# Shaping a helical minibinder against an ESAT-6-like protein

The target was an ESAT-6-like protein from Mycobacteriales, possibly represented here by a single domain. Its binding site ran along two helices and the loop between them, a surface rich in aromatic and aliphatic side chains with several charged residues among them.

Target sequence: MTSEFEFDLEHIDQVTARARGFKEFFAEHLDQLESTVQGLMQSGQWTGAAAAAYAEEHRVWVAAAREVLEGLARMEEAGRTAHESYSEATDVNLRMTGG

Starting binder sequence: DRRRARRLARAGERLADRVEEAVRTESAREPSRGARRLLREAAELGLQSLLLTDAAAELLRREVPPEDADESDREIVDRLRRRLAAFREFVARV

The 94-residue binder met the site with two helices of its own. Helix 1 lay along target Tyr54, Glu57, Trp61 and Glu67, while helix 2 ran from target Trp46 past Trp61 to Phe22.

Nothing was measured in a laboratory: every structure was computed, and every outcome was judged from the predicted interface. All substitutions were made in the binder. Each variant was compared with its parent, the best design up to that point, and its substitutions were carried forward only if it ranked higher.

## The middle of helix 2 and the ends of helix 1

The first variant combined Q48E and S49L in helix 2, where Gln48 had rested against target Leu33 and Ser49 against target Trp61. It was predicted to be a worse binder than the parent. The variant could not be placed reliably on the target, so its contacts were unknown. Either a charge beside a leucine or extra bulk beside a tryptophan might have been responsible.

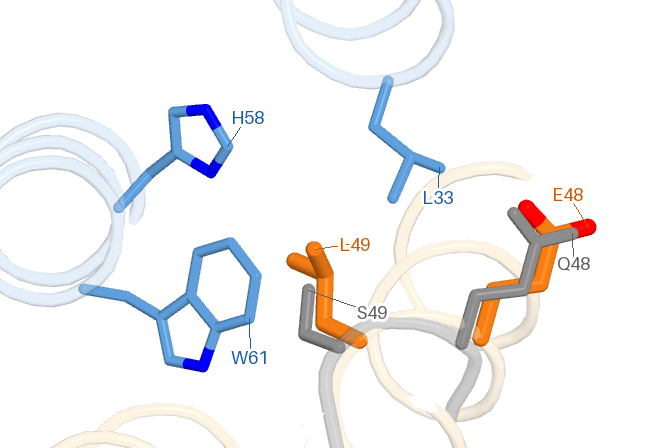
Q48E and S49L near target Leu33, His58 and Trp61, with old side chains in gray, new ones in orange and target residues in blue. Each close-up shows one of several predicted models, with close polar atoms joined by dashes; the text follows the consensus of the predictions, so the two can differ.

In helix 1, R7Y replaced an arginine that formed a salt bridge with target Glu67, and A22L enlarged an alanine touching target Trp46. Together they impaired predicted binding, and again no dependable complex emerged. Loss of the ion pair and crowding at the target loop were both plausible causes.

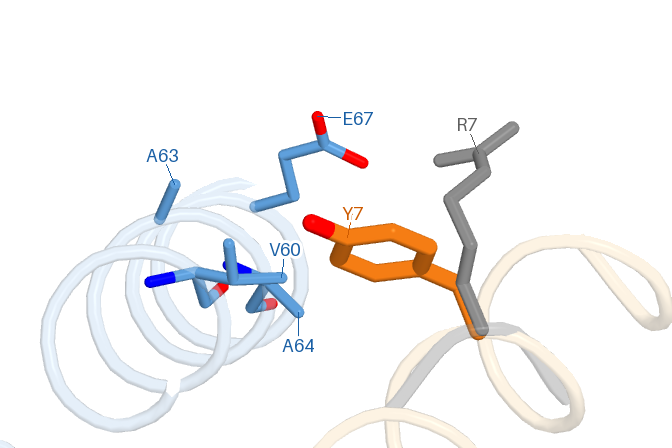
R7Y, laid onto the parent's pose, with target Val60, Ala63, Ala64 and Glu67.

R4Y and A55F put an aromatic ring on each helix. Binder Arg4 had hydrogen-bonded to the backbone of target Glu67 and touched Val68 and Gly71, close to the like charge of Arg74. Binder Ala55 had touched target Phe22. Modelling suggested essentially unchanged binding. Tyr4 contacted only target Glu67, and Phe55 met target Phe25 instead of Phe22. Binder Leu60 gained target Val68 while binder Ala56 lost target Phe22, so gains and losses may have cancelled.

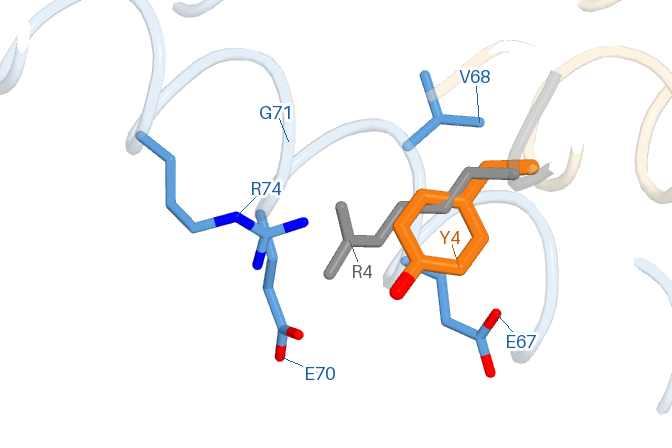
R4Y beside target Glu67, Val68, Glu70, Gly71 and Arg74.

A5V altered a helix 1 alanine that only grazed target Val68. This variant was predicted to be a better binder and became the new parent. Valine also made only marginal contact with that residue, so the contacts did not explain the gain.

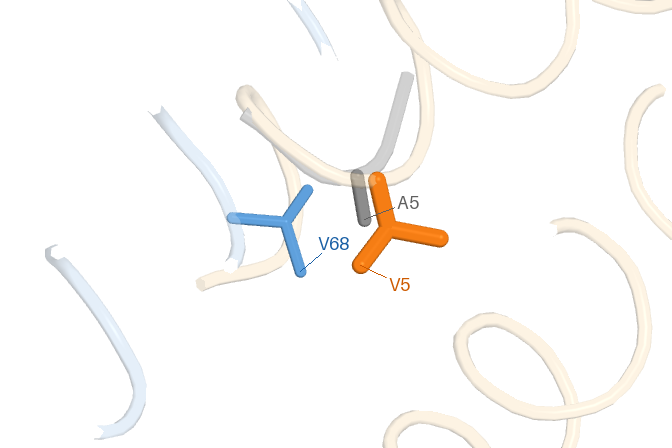
A5V next to target Val68.

## Helix 2 along the target's aromatic residues

L59F changed a helix 2 leucine that lay against target Phe22, and V64L changed a loop valine with no persistent target contact. When introduced together, they greatly improved predicted binding, and both were carried forward. Phe59 reached target Arg18, Ala19, Phe22, Leu72 and Met75, and binder Ala56 gained target Phe26. Leu64 still had no steady partner. A ring spanning both target helices was therefore the likelier source of the gain, although neither substitution was tested alone.

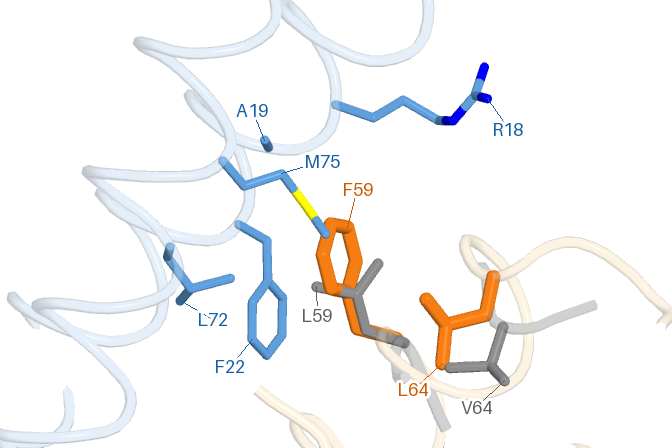
L59F and V64L with target Arg18, Ala19, Phe22, Leu72 and Met75.

L39F and S49W enlarged two helix 2 residues that had touched target Trp46 and Trp61, respectively. The calculation suggested far poorer binding. Phe39 stayed on target Trp46, while Trp49 contacted target Leu33, Val37, Tyr54, His58 and Trp61. More contacts did not mean a better fit, perhaps because an indole was wedged into space suited to a serine. A contribution from L39F could not be excluded.

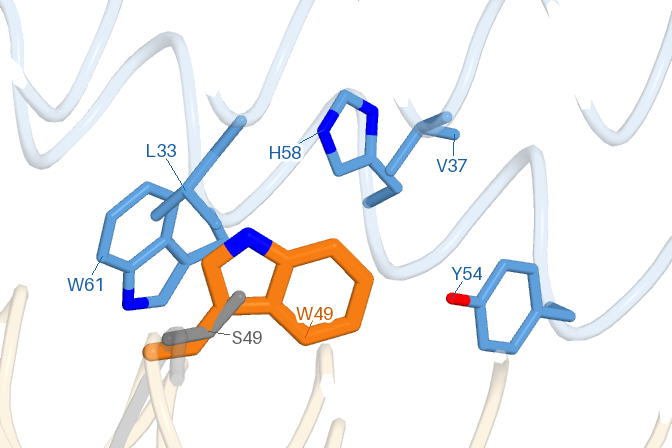
S49W among target Leu33, Val37, Tyr54, His58 and Trp61.

F59W enlarged the ring that bridged target Phe22, Leu72 and their neighbors. The variant was expected to bind about as well as the parent, so phenylalanine stayed. Trp59 kept target Ala19, Phe22, Leu72 and Met75 but lost Arg18, suggesting that either ring could cover the hydrophobic part of this patch.

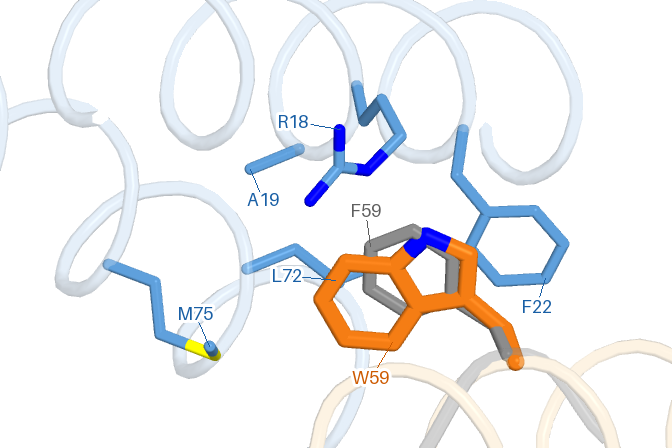
F59W with target Arg18, Ala19, Phe22, Leu72 and Met75.

## The arginines of helix 1

R4K replaced the arginine bonded to the backbone of target Glu67, and R18E reversed the charge of a residue lying against target Glu57. The pair had no appreciable effect on predicted binding. Lys4 lost the hydrogen bond but still touched target Glu67 and Val68, and Glu18 touched target Ala53 and Glu57. Neither arginine appeared essential.

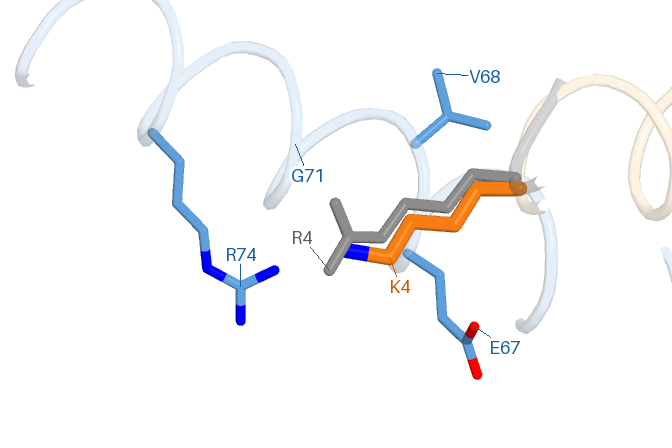
R4K near target Glu67, Val68, Gly71 and Arg74.

R4F, made alone, removed both the hydrogen-bonding group of binder Arg4 and its charge near target Arg74. Modelling suggested about the same binding. Phe4 lay against target Glu67 and Val68; elsewhere, binder Leu64 gained target Met75 and binder Leu8 lost target Phe26. With tyrosine and lysine also tolerated, position 4 seemed to make few chemical demands.

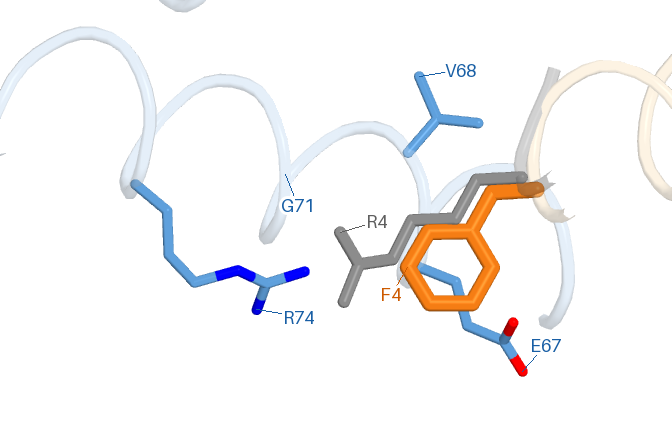
R4F beside target Glu67, Val68, Gly71 and Arg74.

## The central stretch of the interface

A55P placed proline within helix 2, where alanine had touched target Phe22. The variant was predicted to be a far worse binder than the parent. Pro55 kept that contact, but binder Gln48 lost target Leu33. Proline lacks the amide hydrogen needed for helical hydrogen bonding, and since a variant with the larger phenylalanine here had been tolerated, backbone distortion was a likelier cause than size.

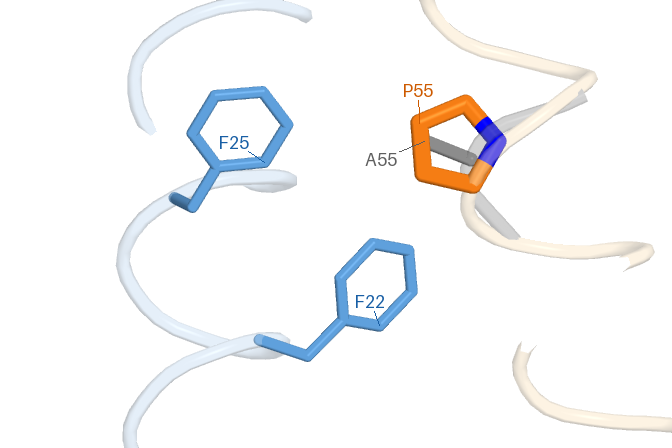
A55P with target Phe22 and Phe25.

E41W replaced a helix 2 glutamate that skimmed target Thr36 and Leu40, while S49L replaced the serine beside target Trp61. In combination they severely impaired predicted binding. Trp41 settled against both of its target neighbors and Leu49 touched target Leu33 and Trp61, but binder Leu15 lost target Trp61 and binder Leu52 lost target Leu30. Added bulk may have disturbed the central packing, with position 49 again a suspect.

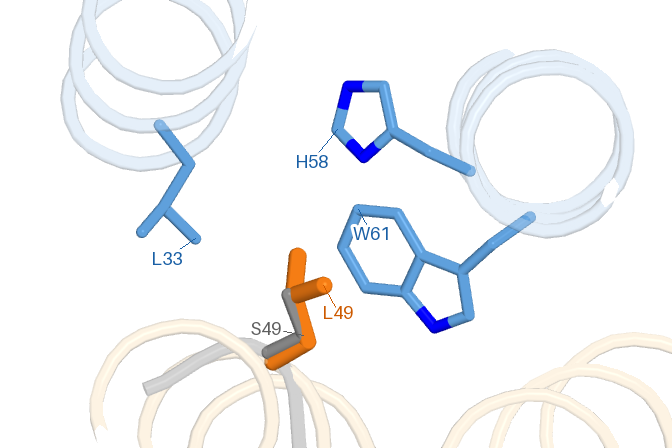
S49L near target Leu33, His58 and Trp61.

R4F, at the contact with target Glu67 and Val68, was next paired with R14D, which replaced a helix 1 arginine salt-bridged to target Glu57. The calculation suggested little change in binding. Phe4 touched only target Glu67, and Asp14 sat near the like charge of target Glu57. The contacts did not account for this tolerance, though solvent may have screened the charges.

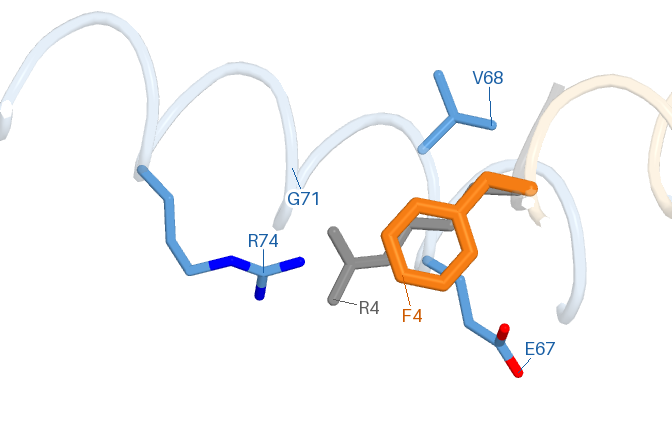
R4F with target Glu67, Val68, Gly71 and Arg74.

## Around the target's two tryptophans

L38A shortened a helix 2 leucine lying on target loop residues Gln45 and Trp46. Near the other end of that helix, L60F replaced a leucine that had no stable target contact in the parent. The variant was predicted to be a better binder and became the parent. Ala38 retained target Trp46, and Phe60 reached target Leu72. Binder Glu26 also gained a hydrogen bond to target Trp46 and contact with Ala50. The smaller residue may have let the loop approach helix 1 while the ring extended the hydrophobic contact, but their contributions could not be separated.

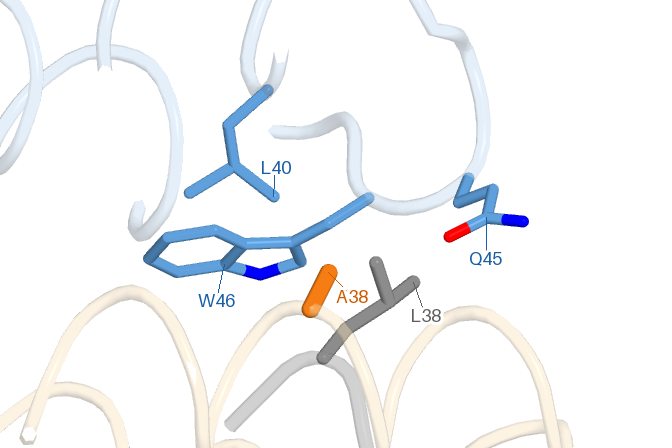
L38A beside target Leu40, Gln45 and Trp46.

L39V shortened the neighboring leucine, which also touched target Trp46. It left predicted binding about the same. Val39 kept the contact, and binder Thr25 replaced Glu26 against target Ala50. A smaller aliphatic group apparently sufficed.

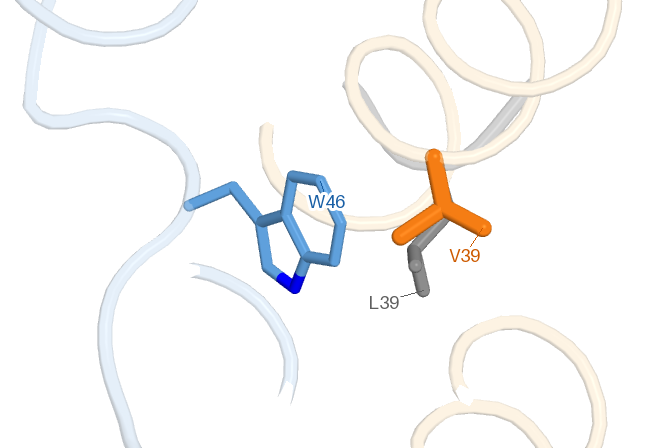
L39V next to target Trp46.

S49F changed the serine beside target Trp61, and A56S added a hydroxyl to a helix 2 alanine touching target Phe22 and Phe26. Modelling suggested poorer binding. Phe49 contacted target Leu33, Val37, His58 and Trp61, while Ser56 kept only target Phe22. Binder Leu15 again lost target Trp61, and binder Glu26 lost its hydrogen bond. Crowding would fit every variant at position 49, although a polar group among the target's phenylalanines could also have been costly.

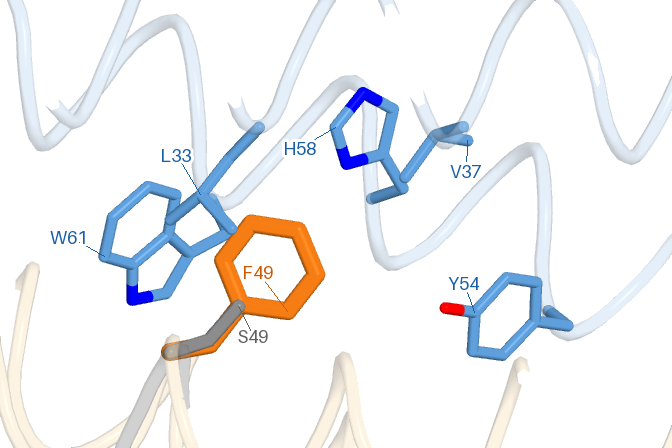
S49F among target Leu33, Val37, Tyr54, His58 and Trp61.

A35L enlarged a helix 2 alanine whose backbone hydrogen-bonded to that of target Gln45. The variant was expected to be about as good a binder as the parent. Leu35 reached target Trp46, but binder Glu26 and Ala38 no longer packed against that ring, so the leucine probably exchanged one set of contacts for another.

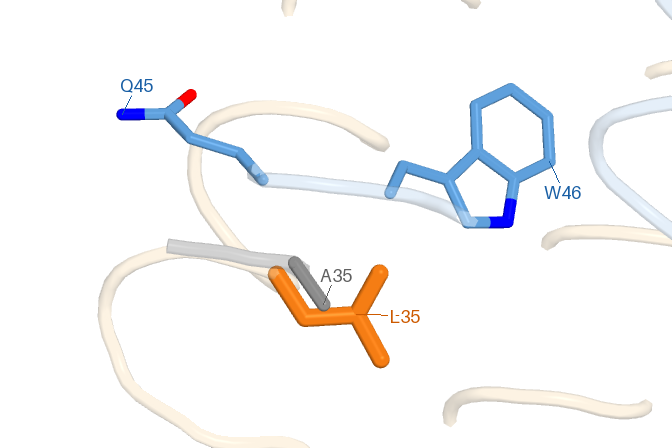
A35L with target Gln45 and Trp46.

A11L enlarged a helix 1 alanine resting on target Trp61. It had no clear effect on predicted binding. Leu11 touched target Val60 as well as Trp61, and binder Ser49 gained a hydrogen bond to target His58. However, binder Arg4 and Arg7 lost their polar bonds to target Glu67, which may have offset the gains.

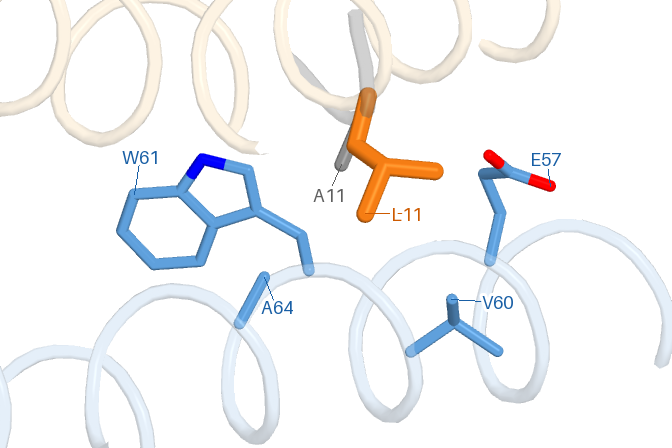
A11L near target Glu57, Val60, Trp61 and Ala64.

## The interface as a whole

The best design carried A5V, L38A, L59F, L60F and V64L. Its interface was modelled with confidence, and its predicted binding was far better than that of the starting design.

Final binder sequence: DRRRVRRLARAGERLADRVEEAVRTESAREPSRGARRALREAAELGLQSLLLTDAAAEFFRRELPPEDADESDREIVDRLRRRLAAFREFVARV

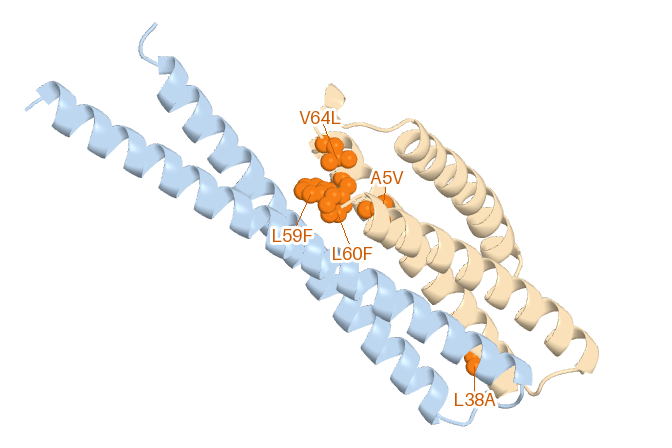
The final complex, with the target in pale blue, the binder in pale orange and side chains that differ from the start as orange spheres.

The predictions favored a largely hydrophobic binder face with large and small residues in particular places. Binder Leu8, Leu15 and Leu52 surrounded target Trp61, and binder Thr53 hydrogen-bonded to it, although none of these was varied. Near target Phe22, Leu72 and Met75, the preferred designs had an aromatic ring at binder position 59, either phenylalanine or tryptophan, along with Leu64. Binder Phe60 was favored together with a small Ala38 at the target loop, where leucine or valine served at position 39. Valine was preferred to alanine at position 5, for no evident reason.

The charges at binder positions 4, 14 and 18 appeared to matter little. The predictions argued against proline at position 55 and urged caution with the pair R7Y and A22L. They also favored keeping the small Ser49 beside target Trp61: every variant that enlarged it ranked lower, although each carried a second substitution.